A nanobody against a regulatory LuxR family protein

The target is a regulatory LuxR family protein from Pseudonocardiaceae, possibly one domain of it: MQSRLSAESFSALSERELQVLEVIARDKTDREVARHLGIRERTVRAHVGRIIVKLGVASRVGAAVAFVRWNAGERGCDCSRVAEKPMVALVGGTPH

The starting nanobody, numbered sequentially rather than by an antibody scheme: QVQLVESGGGLVQPGGSLRLSCAASRSVSSFFYTGWYRQAPGKERESVASHYAKLSPRYADSVKGRFTISRDNAKNTVYLQMNSLKPEDTAVYYCTTLEYGKGRFSWGQGTQVTVSS

The predicted pose of the binder on its target:
């Protein structure tokens, strides 16, 4: 992975997917994640699959590493380049 | 798109307190990120407080221990409690958010805070 994922990258996850990723990043098994979140293990596996696709990483390990790097006090806001809200109709050139 | 409206700014004496509010047009539970920025005249906009998901909030060193970010899901509002205000805190304060599943930040129009005798 050439560059660290950004806050925007992680915002593509659903709230549940982020909860799953957070627990995985603490070196927990799918069973442990399932117990922690009160869901079935197969549901955790489905979430992991979606996380991998949405983050564009190669594996469960890749997802966990990306999150740990981003979360470990390197959560500096990338929003210095925050796009303005898109106008719903006939955008006048405001970046988004 | 979420709309954000800040309020609660004003003129306050040094040592005083203010609570800024950021009313949102969508449930704050849908926010992956909420934060407060400020911009003083002649300076670049700077992060004051940031809160990602349910992780611990983080603060600029200049405001740690004095400012607290929070949210009220029932009122769809994000707050910035500002205590022990200093003249250096004078700025326009903006709230911002990034919703889950969106790829871009939303910004409010800002509220002026002036700390002066």
């Amino acid at each position: 992975m050439q560059s660290r994922l950004s806050a925007e990258s992680f915002s593509a996850l659903s709230e549940r997917e982020l909860q799953v990723l957070e627990v995985i990043a603490r070196d927990k098994t799918d069973r442990e994640v399932a117990r922690h979140l009160g869901i079935r293990e197969r549901t955790v596996r489905a979430h992991v699959g979606r996380i991998i696709v949405k983050l564009g990483v190669a594996s469960r390990v890749g997802a966990a590493v990306a999150f740990v790097r981003w979360n470990a006090g390197e959560r500096g806001c990338d929003c210095s380049r925050v796009a303005e809200k898109p106008m719903v109709a006939l955008v006048g050139g405001t970046p988004h | 798109q979420v709309q954000l409206v800040e309020s609660g700014g004003g003129l306050v004496q040094p040592g005083g307190s203010l609570r800024l509010s950021c009313a949102a047009s969508r449930s704050v539970s849908s926010f992956f990120y909420t934060g407060w920025y400020r911009q003083a005249p002649g300076k670049e906009r700077e992060s004051v407080a940031s809160h990602y998901a349910k992780l611990s909030p983080r603060y600029a060193d200049s405001v740690k221990g004095r400012f607290t970010i929070s949210r009220d899901n029932a009122k769809n509002t994000v707050y910035l409690q500002m205590n022990s205000l200093k003249p250096e805190d004078t700025a326009v304060y903006y709230c911002t958010t990034l919703e889950y599943g969106k790829g871009r930040f939303s910004w409010g129009q800002g509220t002026q805070v002036t700390v002066s005798s």

All structures and changes in binding described here were computed, not measured.

The first variant was F32→L + F105→V. The binder's F32, in CDR1, lay against target A7, F10, S11, L18 and W70, and F105, in CDR3, against target E8. The predicted interface was far worse. No reliable pose emerged; smaller aliphatic side chains may have left gaps where the rings had been.

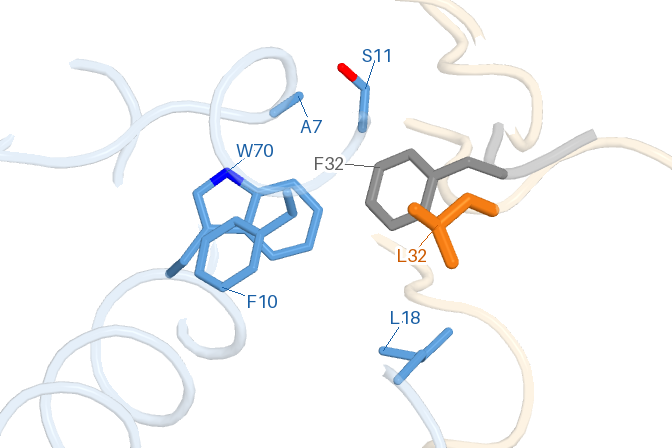
F32→L beside target A7, F10, S11, L18 and W70, with the old side chain gray, the new one orange and target residues blue. Here and below, any dashes link polar atoms that lie close in one sampled model; the text follows the consensus of the predictions, so the two can differ.

F32→M + F105→I replaced the same rings with other nonpolar side chains. This variant's modelled grip was far looser than the starting design's. Its placement was uncertain, and hydrophobicity alone apparently did not suffice at one or both positions.

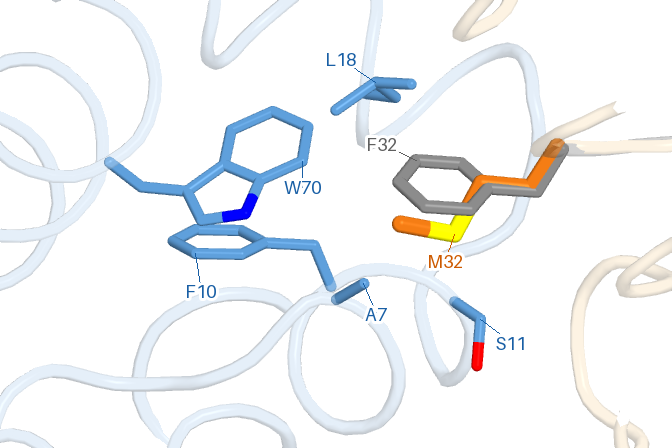
F32→M, overlaid on the earlier pose, near target F10, L18 and W70.

L98→A shortened a CDR3 leucine that touched target A7, E8 and S11. With it in place, predicted binding was weaker. The pose was unresolved, but a methyl group probably could not cover the helix surface that leucine had reached.

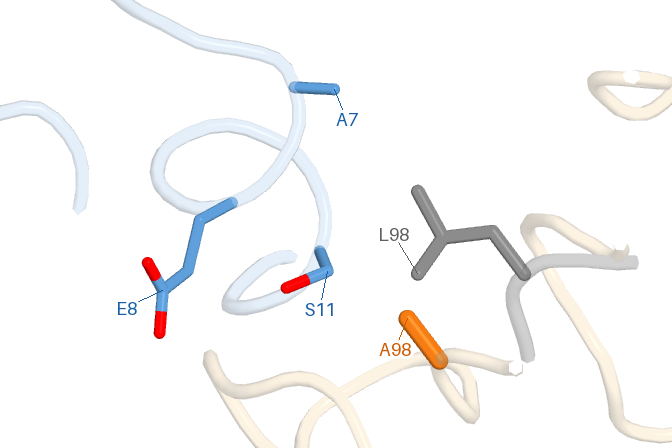
L98→A near target A7, E8 and S11.

Y100→F + K102→S altered CDR3, where Y100 rested on target S14, E15 and L18 and K102 had no consistent partner. This form was predicted to perform far worse. Without a dependable pose, contacts could not explain the loss.

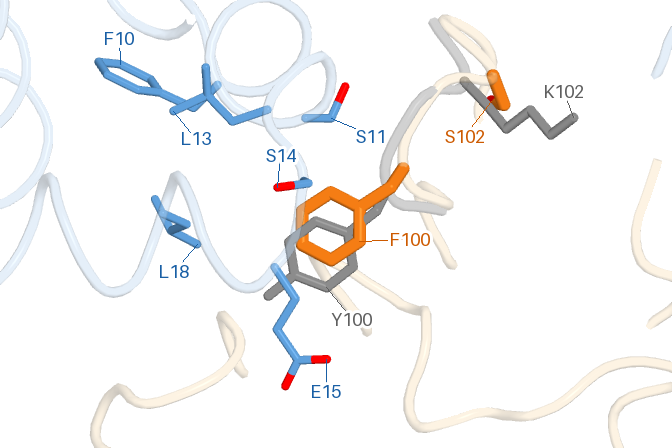
Y100→F + K102→S, overlaid on the earlier pose, near target S11, S14, E15 and L18.

Y100→F alone removed just the hydroxyl from that ring. The computed interface was about as good as the starting one. The pose shifted, yet F100 still met target S14, E15 and L18. The hydroxyl seemed dispensable, which cast suspicion on K102→S, alone or in combination, for the previous loss.

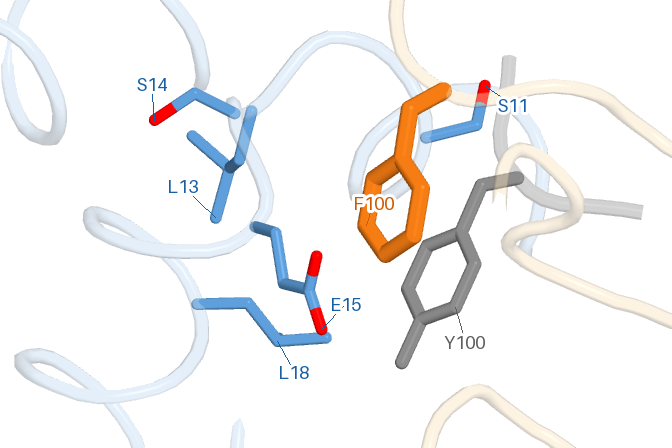
Y100→F near target S14, E15 and L18.

Next came R58→D + G103→H. In CDR2, R58 hydrogen-bonded to the backbone of target N71 and lay against R75 despite their like charges; G103, in CDR3, grazed target E8 and S11. The predicted grip was looser. No convincing pose formed. Aspartate might complement R75 in charge but lack arginine's reach, though the histidine could equally have been responsible.

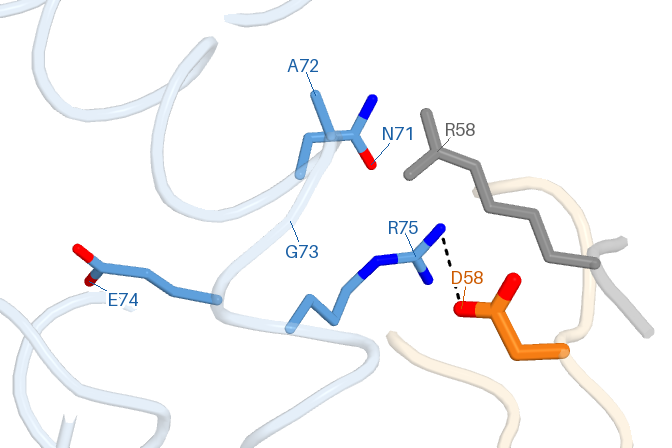
R58→D near target N71, E74 and R75.

F32→Y + Y100→L changed both binder rings that touched target L18. Modelled binding was far weaker. The binder could not be placed reliably. A hydroxyl might have been unwelcome near target F10 and W70, or leucine a poor substitute for the ring at 100.

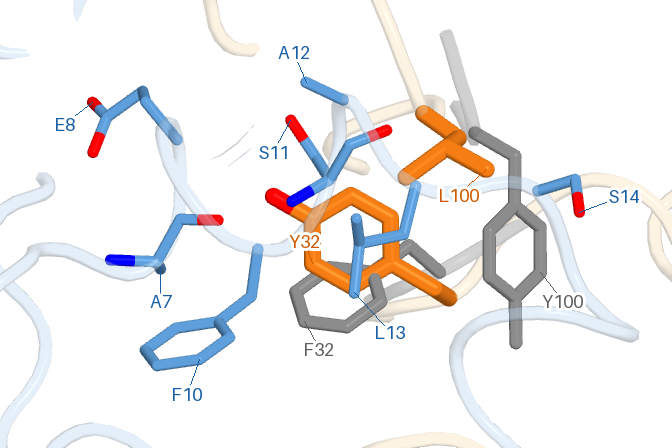
F32→Y + Y100→L, overlaid on the earlier pose, near target A7, F10, S11 and S14.

Y100→F + G103→R paired the hydroxyl removal with a long, basic side chain where glycine had skimmed target E8 and S11. This form was predicted to outperform the starting design and became the best design so far. In a shifted pose, F100 kept the tyrosine's partners and R103 packed against target E8. Since Y100→F alone was neutral, the arginine probably supplied the gain, perhaps helped by the nearby negative charge.

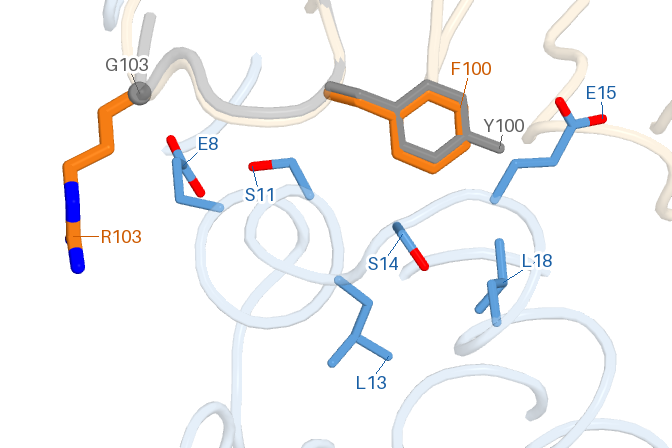
Y100→F + G103→R near target E8, S14, E15 and L18, with the old binder overlaid on the new pose.

On that background, R58→E + L98→V replaced the arginine beside target R75 and the leucine on target E8 and S11. The predicted interface was worse. The pose was undetermined, and although both replacements echoed earlier losses, an acid at 58 and a shorter residue at 98, their effects could not be separated.

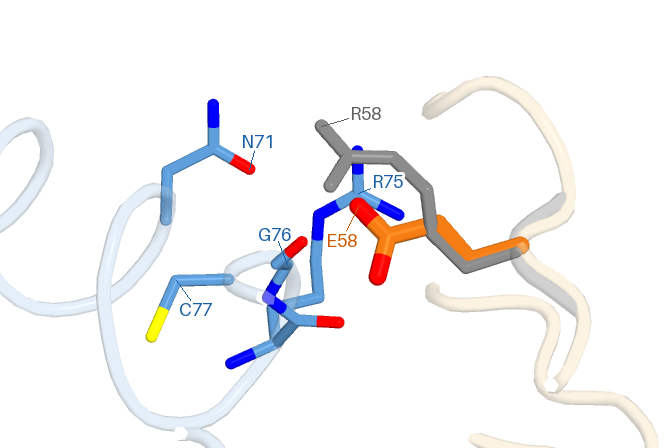
R58→E, overlaid on the earlier pose, near target N71, R75 and G76.

F105→Y added a hydroxyl to the ring lying on target E8. The computed grip was tighter, and the replacement was carried forward. The pose adjusted, and Y105 kept the packing while hydrogen-bonding to E8. A donor suits a carboxylate, which plausibly explained the gain.

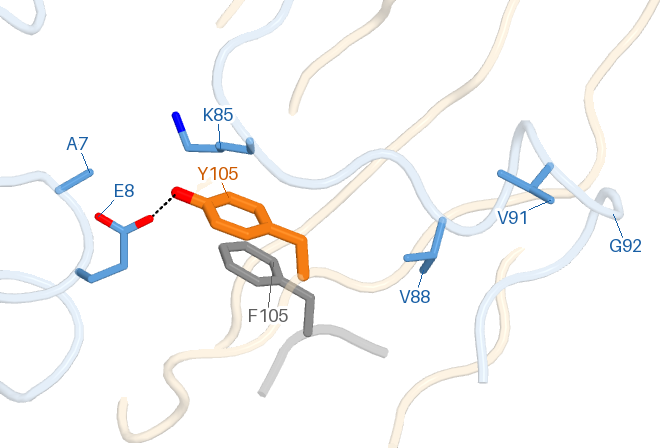
F105→Y near target A7 and E8.

L98→I moved the branch point of the side chain touching target E8 and S11. Predicted binding was about the same as for the best design so far, so leucine stayed. I98 retained only S11. The binder's R103 gained contact with target A12, while its K54 lost a salt bridge to E15 and Y105 its hydrogen bond to E8. Neither polar link appeared indispensable.

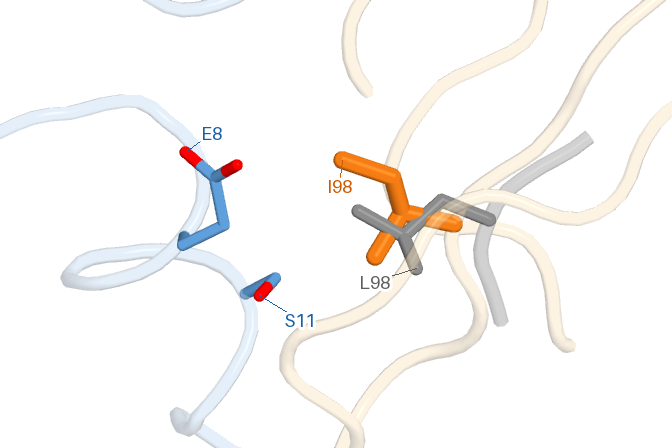
L98→I near target E8 and S11.

F32→K + E99→T replaced the ring against target F10, L18 and W70 and a CDR3 glutamate that only brushed target S11. This form performed far worse in the prediction. It had no credible pose. Burying a charge in that nonpolar patch would be costly, although E99→T may have contributed.

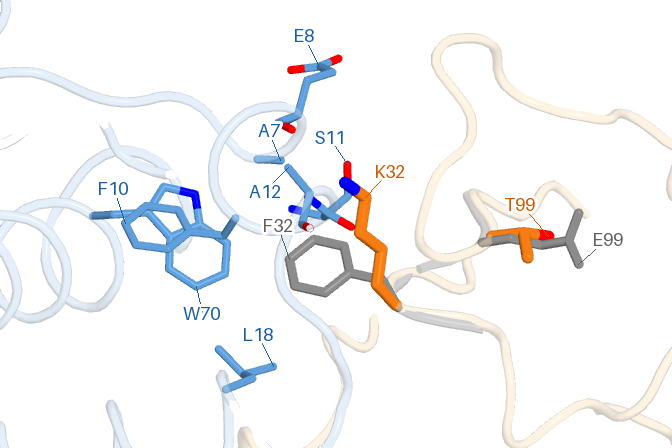
F32→K + E99→T, overlaid on the earlier pose, near target F10, S11, L18 and W70.

S29→A + F32→Y changed two CDR1 residues, a serine in marginal contact with target E15 and the same phenylalanine. The modelled interface was far worse. No trustworthy pose was found. Both variants carrying Y32 had lost heavily, suggesting that the patch disfavored even a hydroxyl, though neither isolated it.

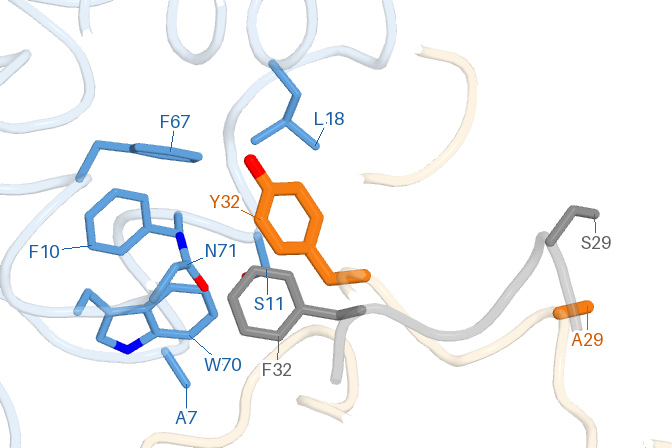
S29→A + F32→Y near target A7, F10, L18 and W70.

K54→Y + F100→W replaced the CDR2 lysine salt-bridged to target E15 and enlarged the ring on target S14, E15 and L18. The predicted grip was tighter, making this the best design so far. The binder shifted, and Y54 lay along target E15, L18, Q19 and E22, hydrogen-bonding to E22 and to the backbones of L18 and Q19. W100 additionally reached target S11 and L13, while F32 lost L18. Broader coverage apparently outweighed the salt bridge, with the credit undivided between the rings.

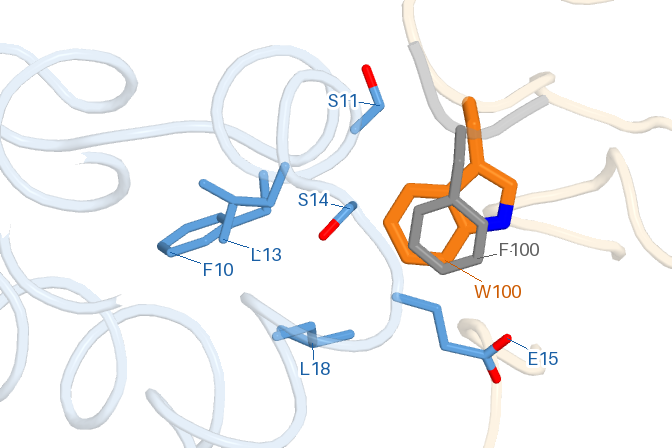
F100→W near target S11, L13, S14, E15 and L18.

S50→Y + W100→M enlarged a binder serine with no regular target contact and removed the indole spanning target S11 and L13 through L18. Computed binding was far weaker. In the altered pose, Y50 touched target C79, but M100 held only E15 and L18. Binder Y52 traded target R75 for E74, and Y54 lost its contact with E15 and its bond to the L18 backbone. Losing the flat ring, adding bulk at 50, or both may have displaced the loops.

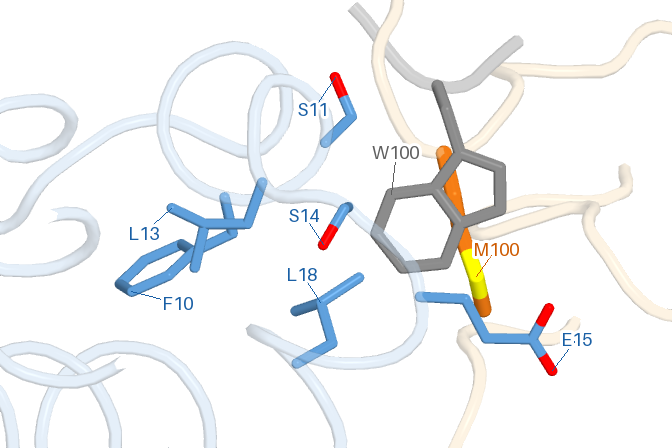
W100→M near target S11, L13, S14, E15 and L18.

W100→Y + Y105→R exchanged that indole for a phenol and replaced the tyrosine bonded to target E8. This form was predicted to fare far worse than the best design so far. Its pose was uncertain. Tyrosine had served at 100 originally, so the likelier cause was R105, whose charge may not have compensated for the missing ring.

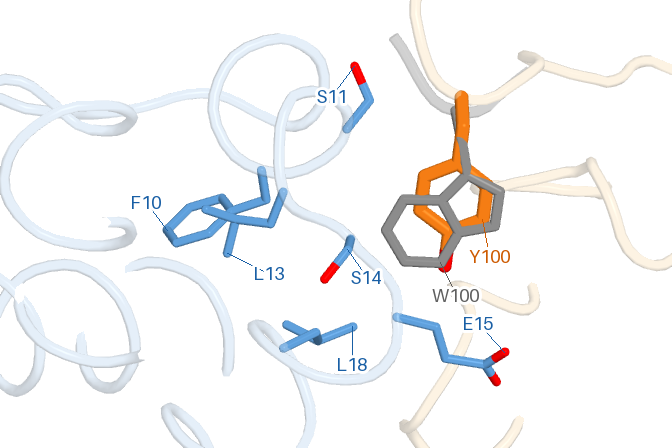
W100→Y, overlaid on the earlier pose, near target S11, S14, E15 and L18.

L55→Y + W100→F replaced a CDR2 leucine touching target E22, W70 and R75 and reduced the indole to a phenyl ring. The predicted interface was better, and both replacements were kept. With the pose shifted, Y55 hydrogen-bonded to target E22 and packed against E22 and R75. F100 covered S14, E15 and L18, F32 regained L18, and binder G101 and K102 formed backbone hydrogen bonds with target L13 and S11, respectively. Y54 gave up E15 and its backbone bonds. The new hydroxyl and a better-seated CDR3 may both have helped.

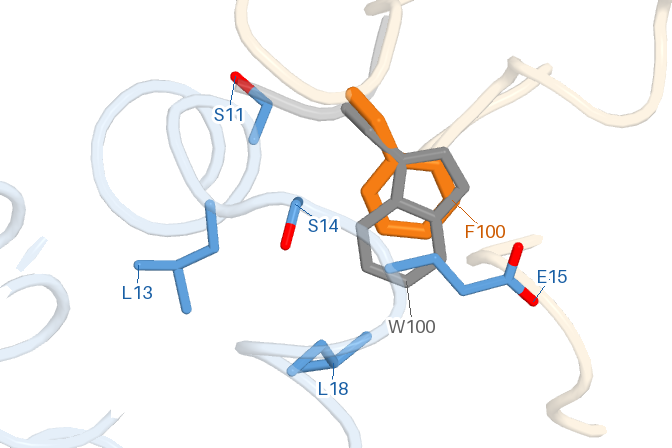
W100→F near target S14, E15 and L18, with the old binder overlaid on the new pose.

Y55→F + L98→F removed the hydroxyl bonded to target E22 and enlarged the leucine on target A7, E8 and S11. The modelled grip was far looser. With no reliable pose, the lost hydrogen bond and crowding at 98 both remained possible causes.

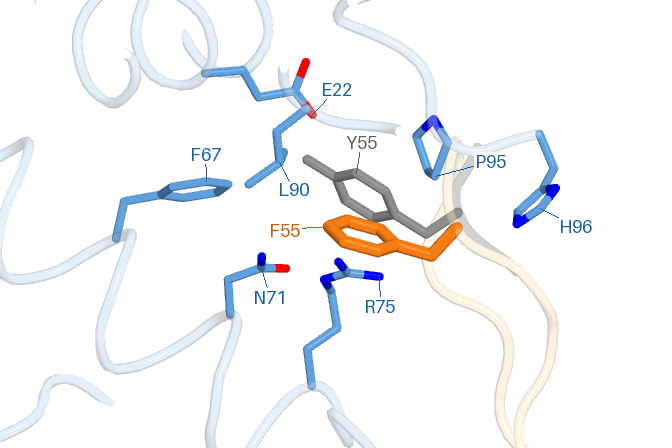
Y55→F, overlaid on the earlier pose, near target E22, N71 and R75.

F100→I put a branched aliphatic residue in place of the ring on target S14, E15 and L18. Predicted binding was far weaker. I100 touched only E15, the pose moved, and both Y54 and Y55 lost their hydrogen bonds to target E22. The ring at 100 therefore seemed to help hold CDR2 in position too.

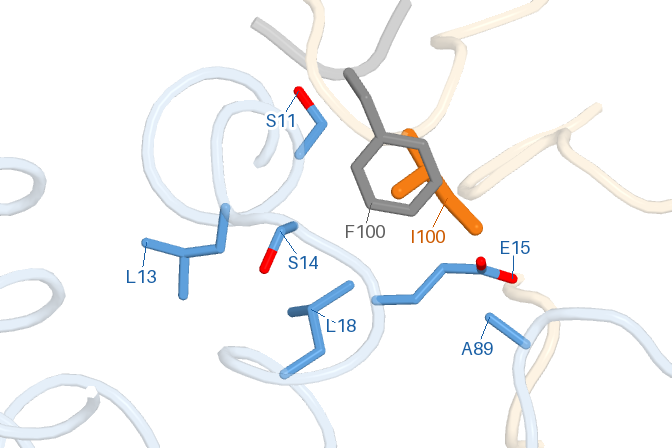
F100→I near target S14, E15 and L18.

The best design overall carried K54→Y + L55→Y + Y100→F + G103→R + F105→Y and was predicted to bind far better than the start, with a confidently modelled interface: QVQLVESGGGLVQPGGSLRLSCAASRSVSSFFYTGWYRQAPGKERESVASHYAYYSPRYADSVKGRFTISRDNAKNTVYLQMNSLKPEDTAVYYCTTLEFGKRRYSWGQGTQVTVSS

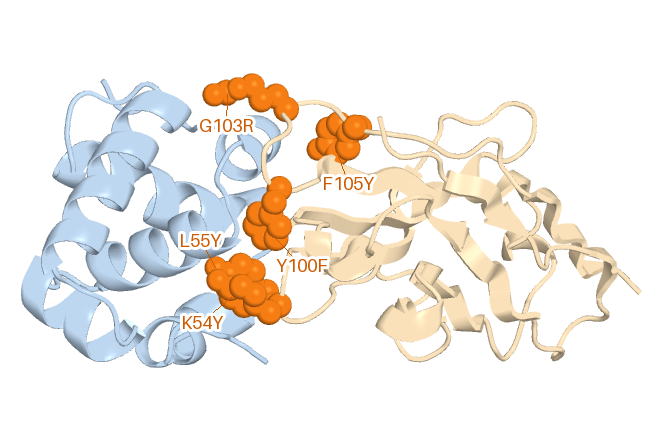
The final complex, with the target pale blue, the binder pale orange and side chains differing from the start as orange spheres.

The predictions favored aromatic side chains across this largely helical surface. Binder position 100 needed a ring over target S14, E15 and L18, with phenylalanine in the best combination. F32 covered target F10, L18 and W70, and every variant replacing it fared far worse, though always with a second replacement. The unchanged Y52 lay against target A7, W70 and R75. Tyrosines at 54 and 55 offered both packing and hydrogen bonds to target E22. Tyrosine was also preferred at 105, although the final model kept only its packing on E8. Position 98 suited leucine or isoleucine, and 103 arginine, which finally touched target A12 and bonded to the backbone of the target's K54. The backbone of binder G101 and K102 anchored CDR3 at target S11 and L13.

The predictions argued most directly against isoleucine at 100 and alanine at 98. On evidence from paired replacements, they also discouraged other aliphatic residues at 100, losing the ring at 105, serine at 102, and acids in place of R58, however inviting the target's R75 looked.